The starting design was a 91-residue minibinder that lay with its second strand paired against a strand of its target, an Asp23/Gls24 family envelope stress response protein from Staphylothermus.

Target sequence: MRENITITVVYGSPEEAVIVNAVSVAVSKLLEEGIEANIIQVYMPGTKPSVSVNGVHVEVDELLHLKIEEKAYETLIETITNKVSELVSGVAAMTIVEKT

Starting design: MLVIHITSEASDSPINNVLVNALARLIERSGGKPYFEVTITRYRRKGDDRSVVVYTLFIEESDDESIEELLRSLREAVAEVDGAEITIEEV

Modelled complex:
Amino acid sequence: MRENITITVVYGSPEEAVIVNAVSVAVSKLLEEGIEANIIQVYMPGTKPSVSVNGVHVEVDELLHLKIEEKAYETLIETITNKVSELVSGVAAMTIVEKT
Amino acid sequence: MLVIHITSEASDSPINNVLVNALARLIERSGGKPYFEVTITRYRRKGDDRSVVVYTLFIEESDDESIEELLRSLREAVAEVDGAEITIEEV
């Protein structure tokens, strides 16, 4: 079964570009697991950063406020990866229910 | 508006690294003003360990010098990667 996963990243300042790097790493890890994902990156000056997976919002503002640079980056990668895996698992769970 | 297409059939790490840095420099040189959109599609063909990456960049026009630096950086990165291609449109 092929999943159409799209991750949309919006950011409004240069220092927020770390989110883009985290998404790129997360997508590479997902591809190693056989999950294909597309990235849409939008730079819109002055907007607040946001990440969504297939239109489902991922909380990133809190992560950016932590100011624990190394942990914040790893946490971003894990949060995005887990959200995608959750969506993929949810589709599989729905398929199992339909069969029963 | 400037439209840039990059396709790579090998590792995308060199191109992705250059793109991120070049866009950061574009933002800094232009005072944080240019709107841009980047679509990145990654997939792996069945039976092939190599990934395929397609980049599509839409960039609101900025000063000519900053745009030329971006294009130079991307062309250089693409030239170093076998099987990578770049095309540029101005609309």

Binder Phe36, Val38 and Ile40 made backbone hydrogen bonds with target Tyr43, Gln41 and Ile39, respectively, and packed against the same partners. Binder Tyr35 and Glu37 rested on target Val42, while Ile27, in the binder's first helix, covered target Pro14 and Tyr43. Nothing here was measured: the structures were predicted, and each outcome was a computational model's assessment of them.

The first variant combined K33V, P34W and Y35I, and scored below the starting design. In this binder loop, Lys33 and Pro34 had only grazed the target, while Tyr35 had lain against target Val42 and Met44. Losing that broad ring or adding a bulky tryptophan may have spoiled the fit, but the variant could not be placed reliably enough to tell. The starting design remained the incumbent, the best so far and the base for further mutations.

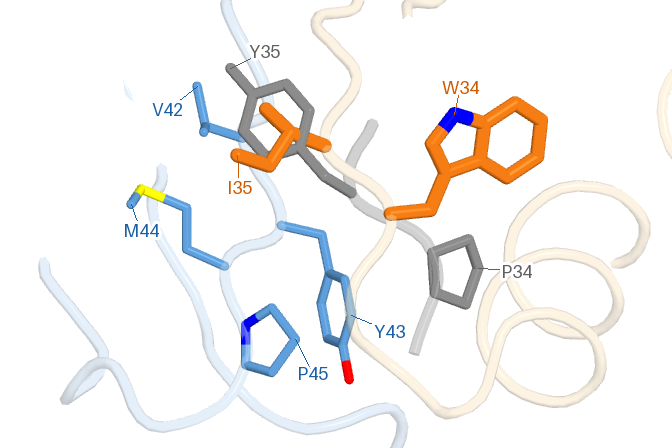
Y35I and P34W beside target Val42, Tyr43, Met44 and Pro45, with old side chains in gray, new ones in orange and target residues in blue. The close-ups each come from a single predicted structure, whose polar contacts are dashed; a bond that most other predictions lack is treated as absent in the text.

V20Q, on its own, scored far above the starting design. In the binder's first helix, valine had just brushed target Asn21; glutamine formed a hydrogen bond with target Gln41. Its longer side chain ends in an amide that can both donate and accept such bonds, and it probably helped by tying the helix to the target strand. Binder Thr41 lost its hydrogen bond to target Asn38, and binder Tyr43 its packing against target Glu36, yet this variant became the incumbent.

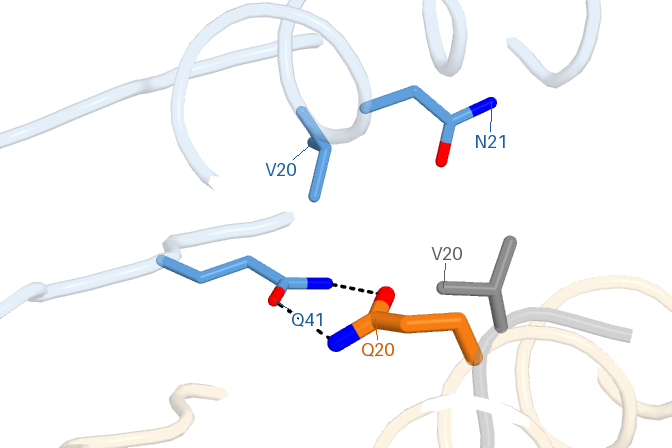
V20Q with target Val20, Asn21 and Gln41.

N16Q, S30T and I40T together scored about level with the incumbent and were not kept. Binder position 16 still skimmed target Ser24, and position 30 had no lasting contact. Binder Thr40 retained the backbone bond to target Ile39 but gave up the packing, as might be expected of a smaller, more polar side chain.

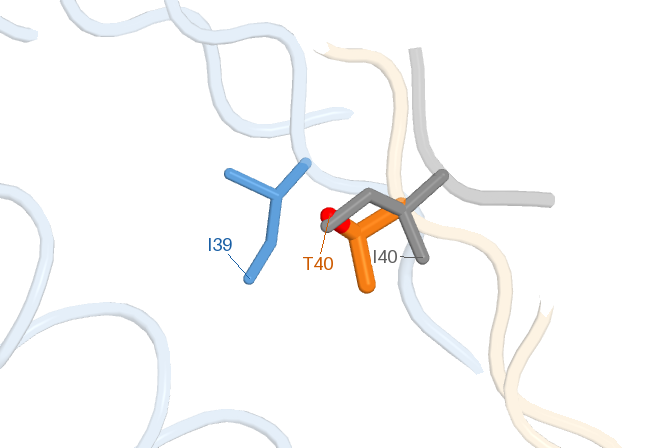
I40T beside target Ile39.

With L23Q, E37L and I40V, the model judged the design far less likely to bind. Binder Leu23 had lightly touched target Gln41, Glu37 had lain against target Val42, and Ile40 had paired with target Ile39. No dependable arrangement emerged for the variant. Since a smaller residue at position 40 had just been tolerated, suspicion fell more on the other mutations, perhaps on a polar glutamine unsettling the helix's packing, but neither was isolated.

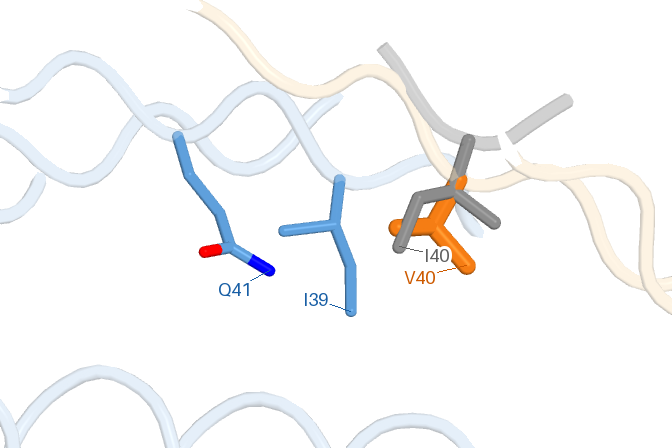
I40V near target Ile39 and Gln41.

N16Q alone left the assessment essentially unchanged. The longer amide in this binder loop turned a glancing contact with target Ser24 into a hydrogen bond. An exposed bond may do little more than replace one with water, which could explain the lack of benefit. The incumbent kept Asn16.

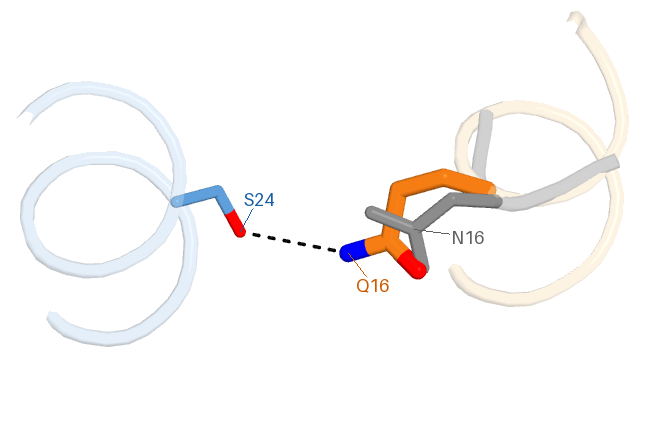
N16Q next to target Ser24.

A variant carrying S8A, E37I, T39V and D63P roughly tied with the incumbent and was set aside. Binder Ile37 sat against target Val42 as glutamate had, Val39 only grazed target Ile39, and positions 8 and 63 stayed out of regular contact. Binder Tyr35 meanwhile lost its packing with target Val42. A more hydrophobic strand brought no evident gain in this combination.

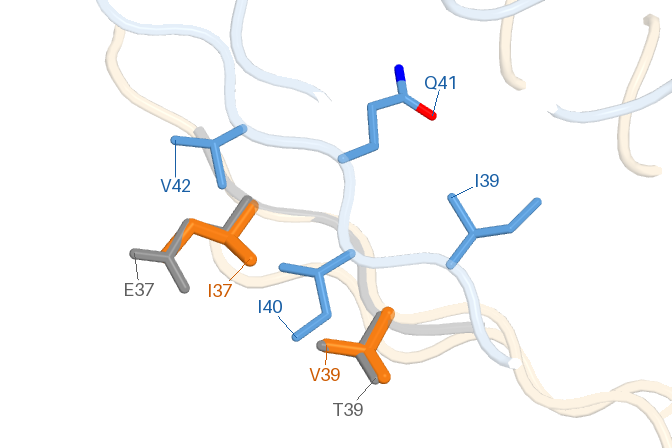
E37I and T39V along target Ile39, Ile40, Gln41 and Val42.

I27W, V38I and R42E scored far below the incumbent. Binder Ile27 had fitted against target Pro14 and Tyr43, Val38 had paired with target Gln41, and Arg42 had made slight contact with target Asn38. The variant had no trustworthy placement. Tryptophan may have been too large for the space at position 27, although the extra bulk at 38 and the charge reversal at 42 could also have contributed.

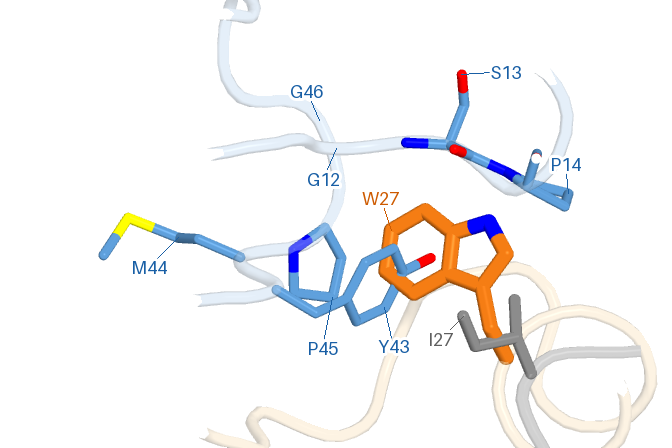
I27W, with the variant laid onto the earlier design's pose, among target residues including Pro14, Tyr43, Met44 and Pro45.

The combination of N17T, Q20V, I27L and I67V was less likely to bind, by the model. Binder Leu27 preserved the packing against target Pro14 and Tyr43, and positions 17 and 67 made no persistent contact. Restoring valine at 20 removed the hydrogen bond to target Gln41, leaving faint contacts with target Val20 and Asn21. That reversal was the likeliest cause, and new packing between binder Phe36 and target Gln41 evidently did not compensate.

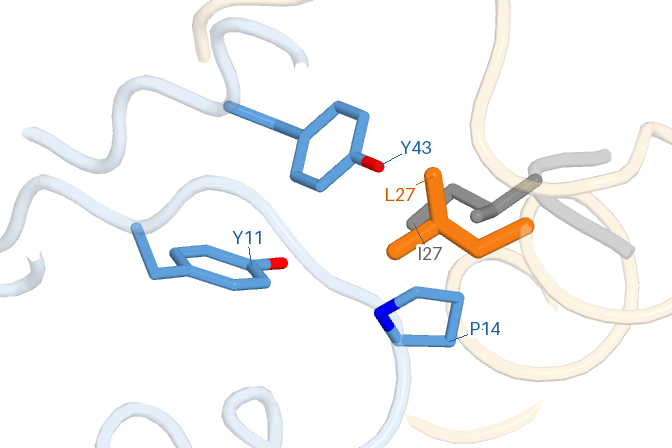
I27L with target Tyr11, Pro14 and Tyr43.

Q20S, G32E and R42I put the design far below the incumbent. Beforehand, binder Gln20 had bonded to target Gln41, the Gly32 backbone had bonded to target Tyr43, and Arg42 had skimmed target Asn38. The new contacts were too uncertain to read. Serine was probably too short to stand in for glutamine, and the loop may have needed a backbone shape that glycine adopts more easily than glutamate.

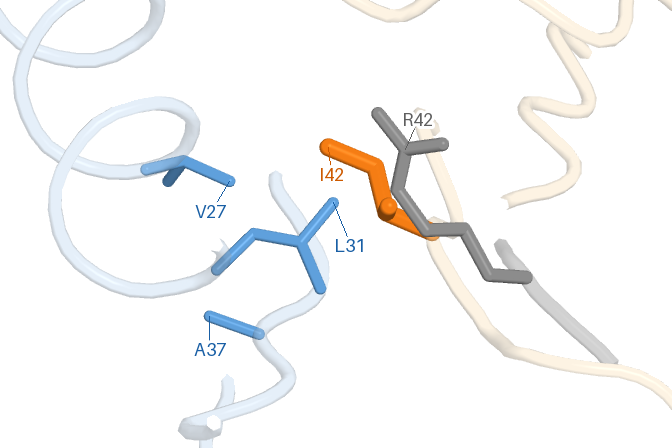
R42I near target Val27, Leu31 and Ala37.

The model rated a variant with L23P, I27L, K33R and E37N far less likely to bind, and could not settle on how it sat. Binder Leu23 and Lys33 had been marginal contacts, whereas Ile27 had packed against target Pro14 and Tyr43, and Glu37 against target Val42. Proline was a natural suspect, because it lacks the backbone hydrogen that a helix needs. Both variants that replaced Leu23 fared very poorly, hinting at a structural role without proving one.

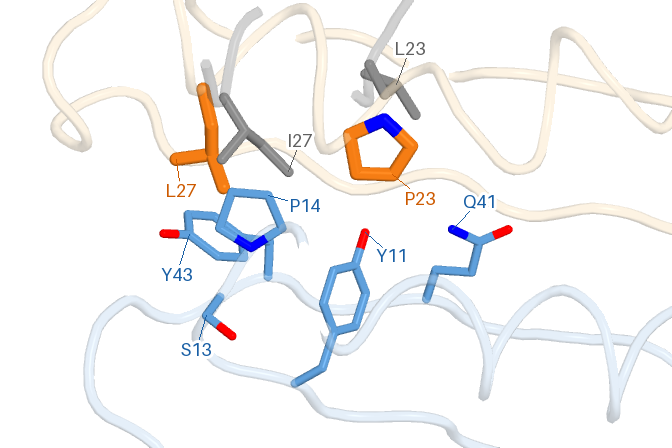
I27L and L23P beside target Tyr11, Ser13, Pro14, Gln41 and Tyr43.

P34V, T39V, T41R and S51Y scored above the incumbent, and all four were carried forward. Binder Val34 packed against target Tyr43 and Arg41 against target Asn38, where their predecessors had scarcely reached. Tyr51 brought a previously unengaged binder loop position onto Leu31 of the target helix, a hydrophobic partner suited to an aromatic ring. Binder Val39 remained peripheral. The added packing plausibly explained the gain, though no single mutation could be credited.

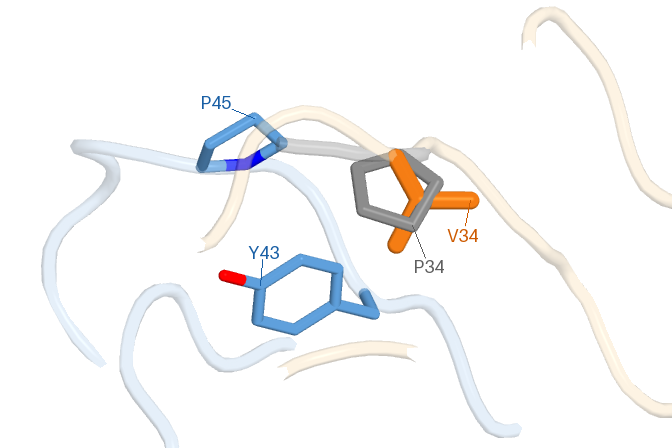
P34V beside target Tyr43 and Pro45.

Q20N scored below the new incumbent. Asparagine kept the amide but was one methylene shorter, and it merely brushed target Val20, Asn21, Ser24 and Gln41, without the hydrogen bond. This single mutation suggested that polarity was not enough at binder position 20: the side chain also needed the length to reach its partner.

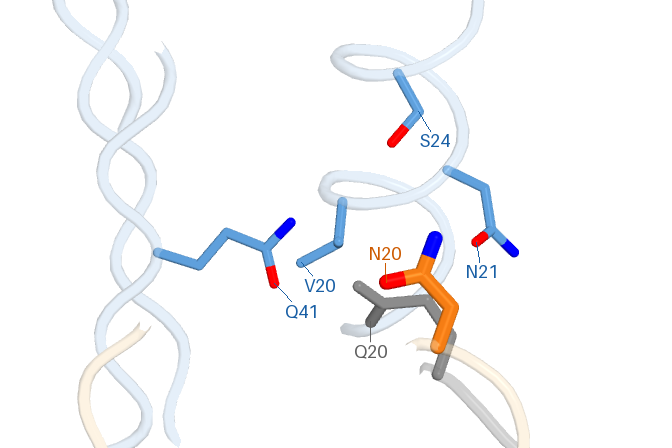
Q20N among target Val20, Asn21, Ser24 and Gln41.

R42P, Y51W and L70F made no appreciable difference to predicted binding, so the incumbent stood. Binder Arg42 had been resting on target Val27, and proline rested on target Leu31 and Ala37 instead. Binder Trp51 covered target Leu31 as tyrosine had, while position 70, in the second helix, stayed out of the interface. One set of packing contacts seemed to have been traded for a comparable one.

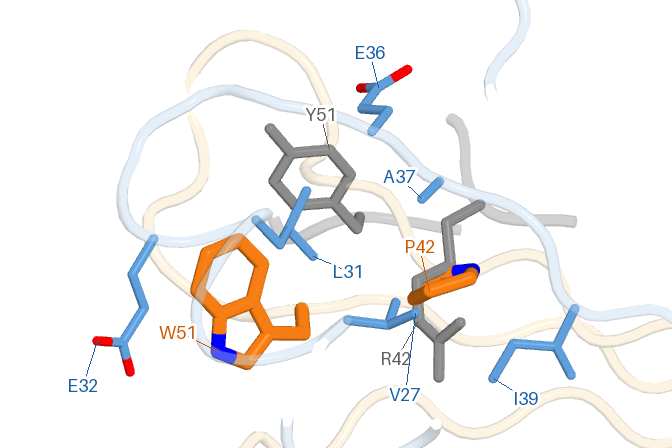
R42P and Y51W with target residues including Val27, Leu31 and Ala37.

After Q20V, V39T and I40E, the design was less likely to bind, by the model. Binder Glu40 kept both the backbone bond and the packing with target Ile39, and Thr39 remained a light contact. Binder Val20 again could not bond to target Gln41, and Arg42 came away from target Val27. The missing hydrogen bond best matched the earlier results, although a cost from the new charge could not be excluded.

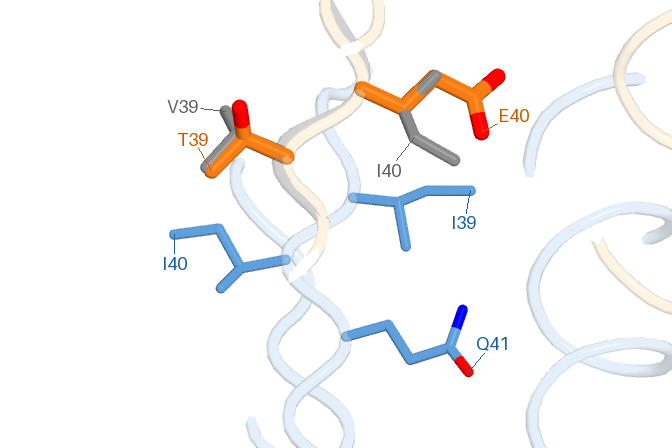
I40E and V39T along target Ile39, Ile40 and Gln41.

F36M, E37Q and V38H scored far below the incumbent. The binder shifted, and its strand pairing slipped by two residues. Binder Met36 now paired with target Gln41 instead of Tyr43, His38 with target Ile39 instead of Gln41, and Val34 took over the backbone bond to target Tyr43. Binder Gln37 left target Val42, and binder Ile40 lost its hold on target Ile39. Backbone bonds can form in more than one alignment, so the original side chains probably helped to select the more favorable one.

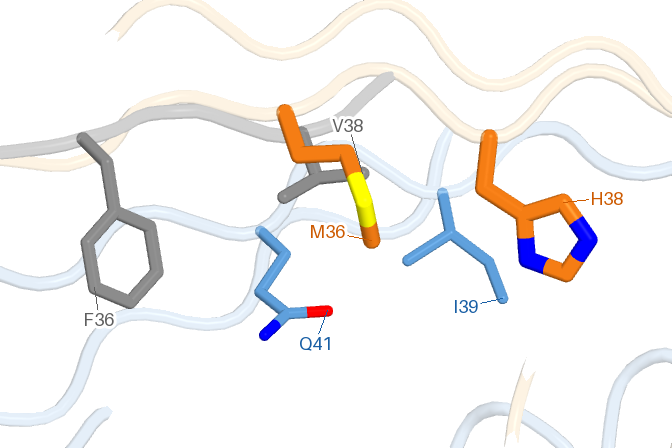
F36M and V38H near target Ile39 and Gln41, with the old binder laid onto the new pose.

S8A, E37K and R42P together scored above the incumbent and were adopted. Binder Lys37 packed against target Ile40 as well as Val42, plausibly through the long hydrocarbon part of its side chain. Position 42 exchanged target Val27 for Leu31, while Ala8 had no regular contact. Elsewhere, binder Pro14 settled onto target Val27 and Ser28, and binder Ile15 onto target Val20. S8A and R42P had each appeared in a variant that changed little, which pointed toward the lysine, but a joint effect remained possible.

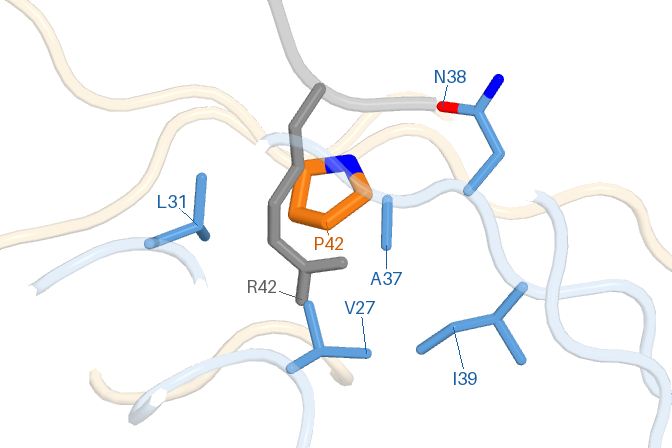
R42P with target Val27, Leu31, Ala37, Asn38 and Ile39.

That variant was the best overall. It carried S8A, V20Q, P34V, E37K, T39V, T41R, R42P and S51Y, scored far above the starting design, and had a confidently predicted interface.

Final design: MLVIHITAEASDSPINNVLQNALARLIERSGGKVYFKVVIRPYRRKGDDRYVVVYTLFIEESDDESIEELLRSLREAVAEVDGAEITIEEV

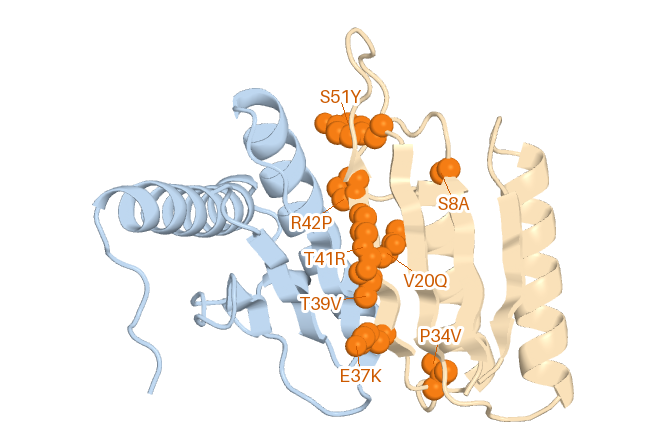
The final complex, with the target in pale blue, the binder in pale orange and side chains that differ from the start as orange spheres.

The predictions favored a binder strand paired with target Ile39, Gln41 and Tyr43, with an aromatic Phe36 and a compact Val38 apparently helping to hold the alignment. Binder position 40 was more forgiving, keeping its backbone bond with several side chains. The clearest preference was for glutamine at binder position 20, long enough to hydrogen bond with target Gln41; valine and asparagine both scored below it. Around target Tyr43, the favored design kept moderately sized aliphatic residues at binder positions 27 and 34 and glycine at 32, with Tyr35 over target Val42 and Met44.

On the less certain evidence of combined mutations, the predictions also favored long side chains at binder positions 37 and 41 lying along the target strand, and coverage of the target helix by binder Pro14, Ile15, Pro42 and an aromatic residue at 51. They argued against shortening Gln20, and against combinations that put proline or glutamine at 23, placed tryptophan at 27 or 34, replaced Gly32, or rewrote positions 36 to 38 so that the strand slipped.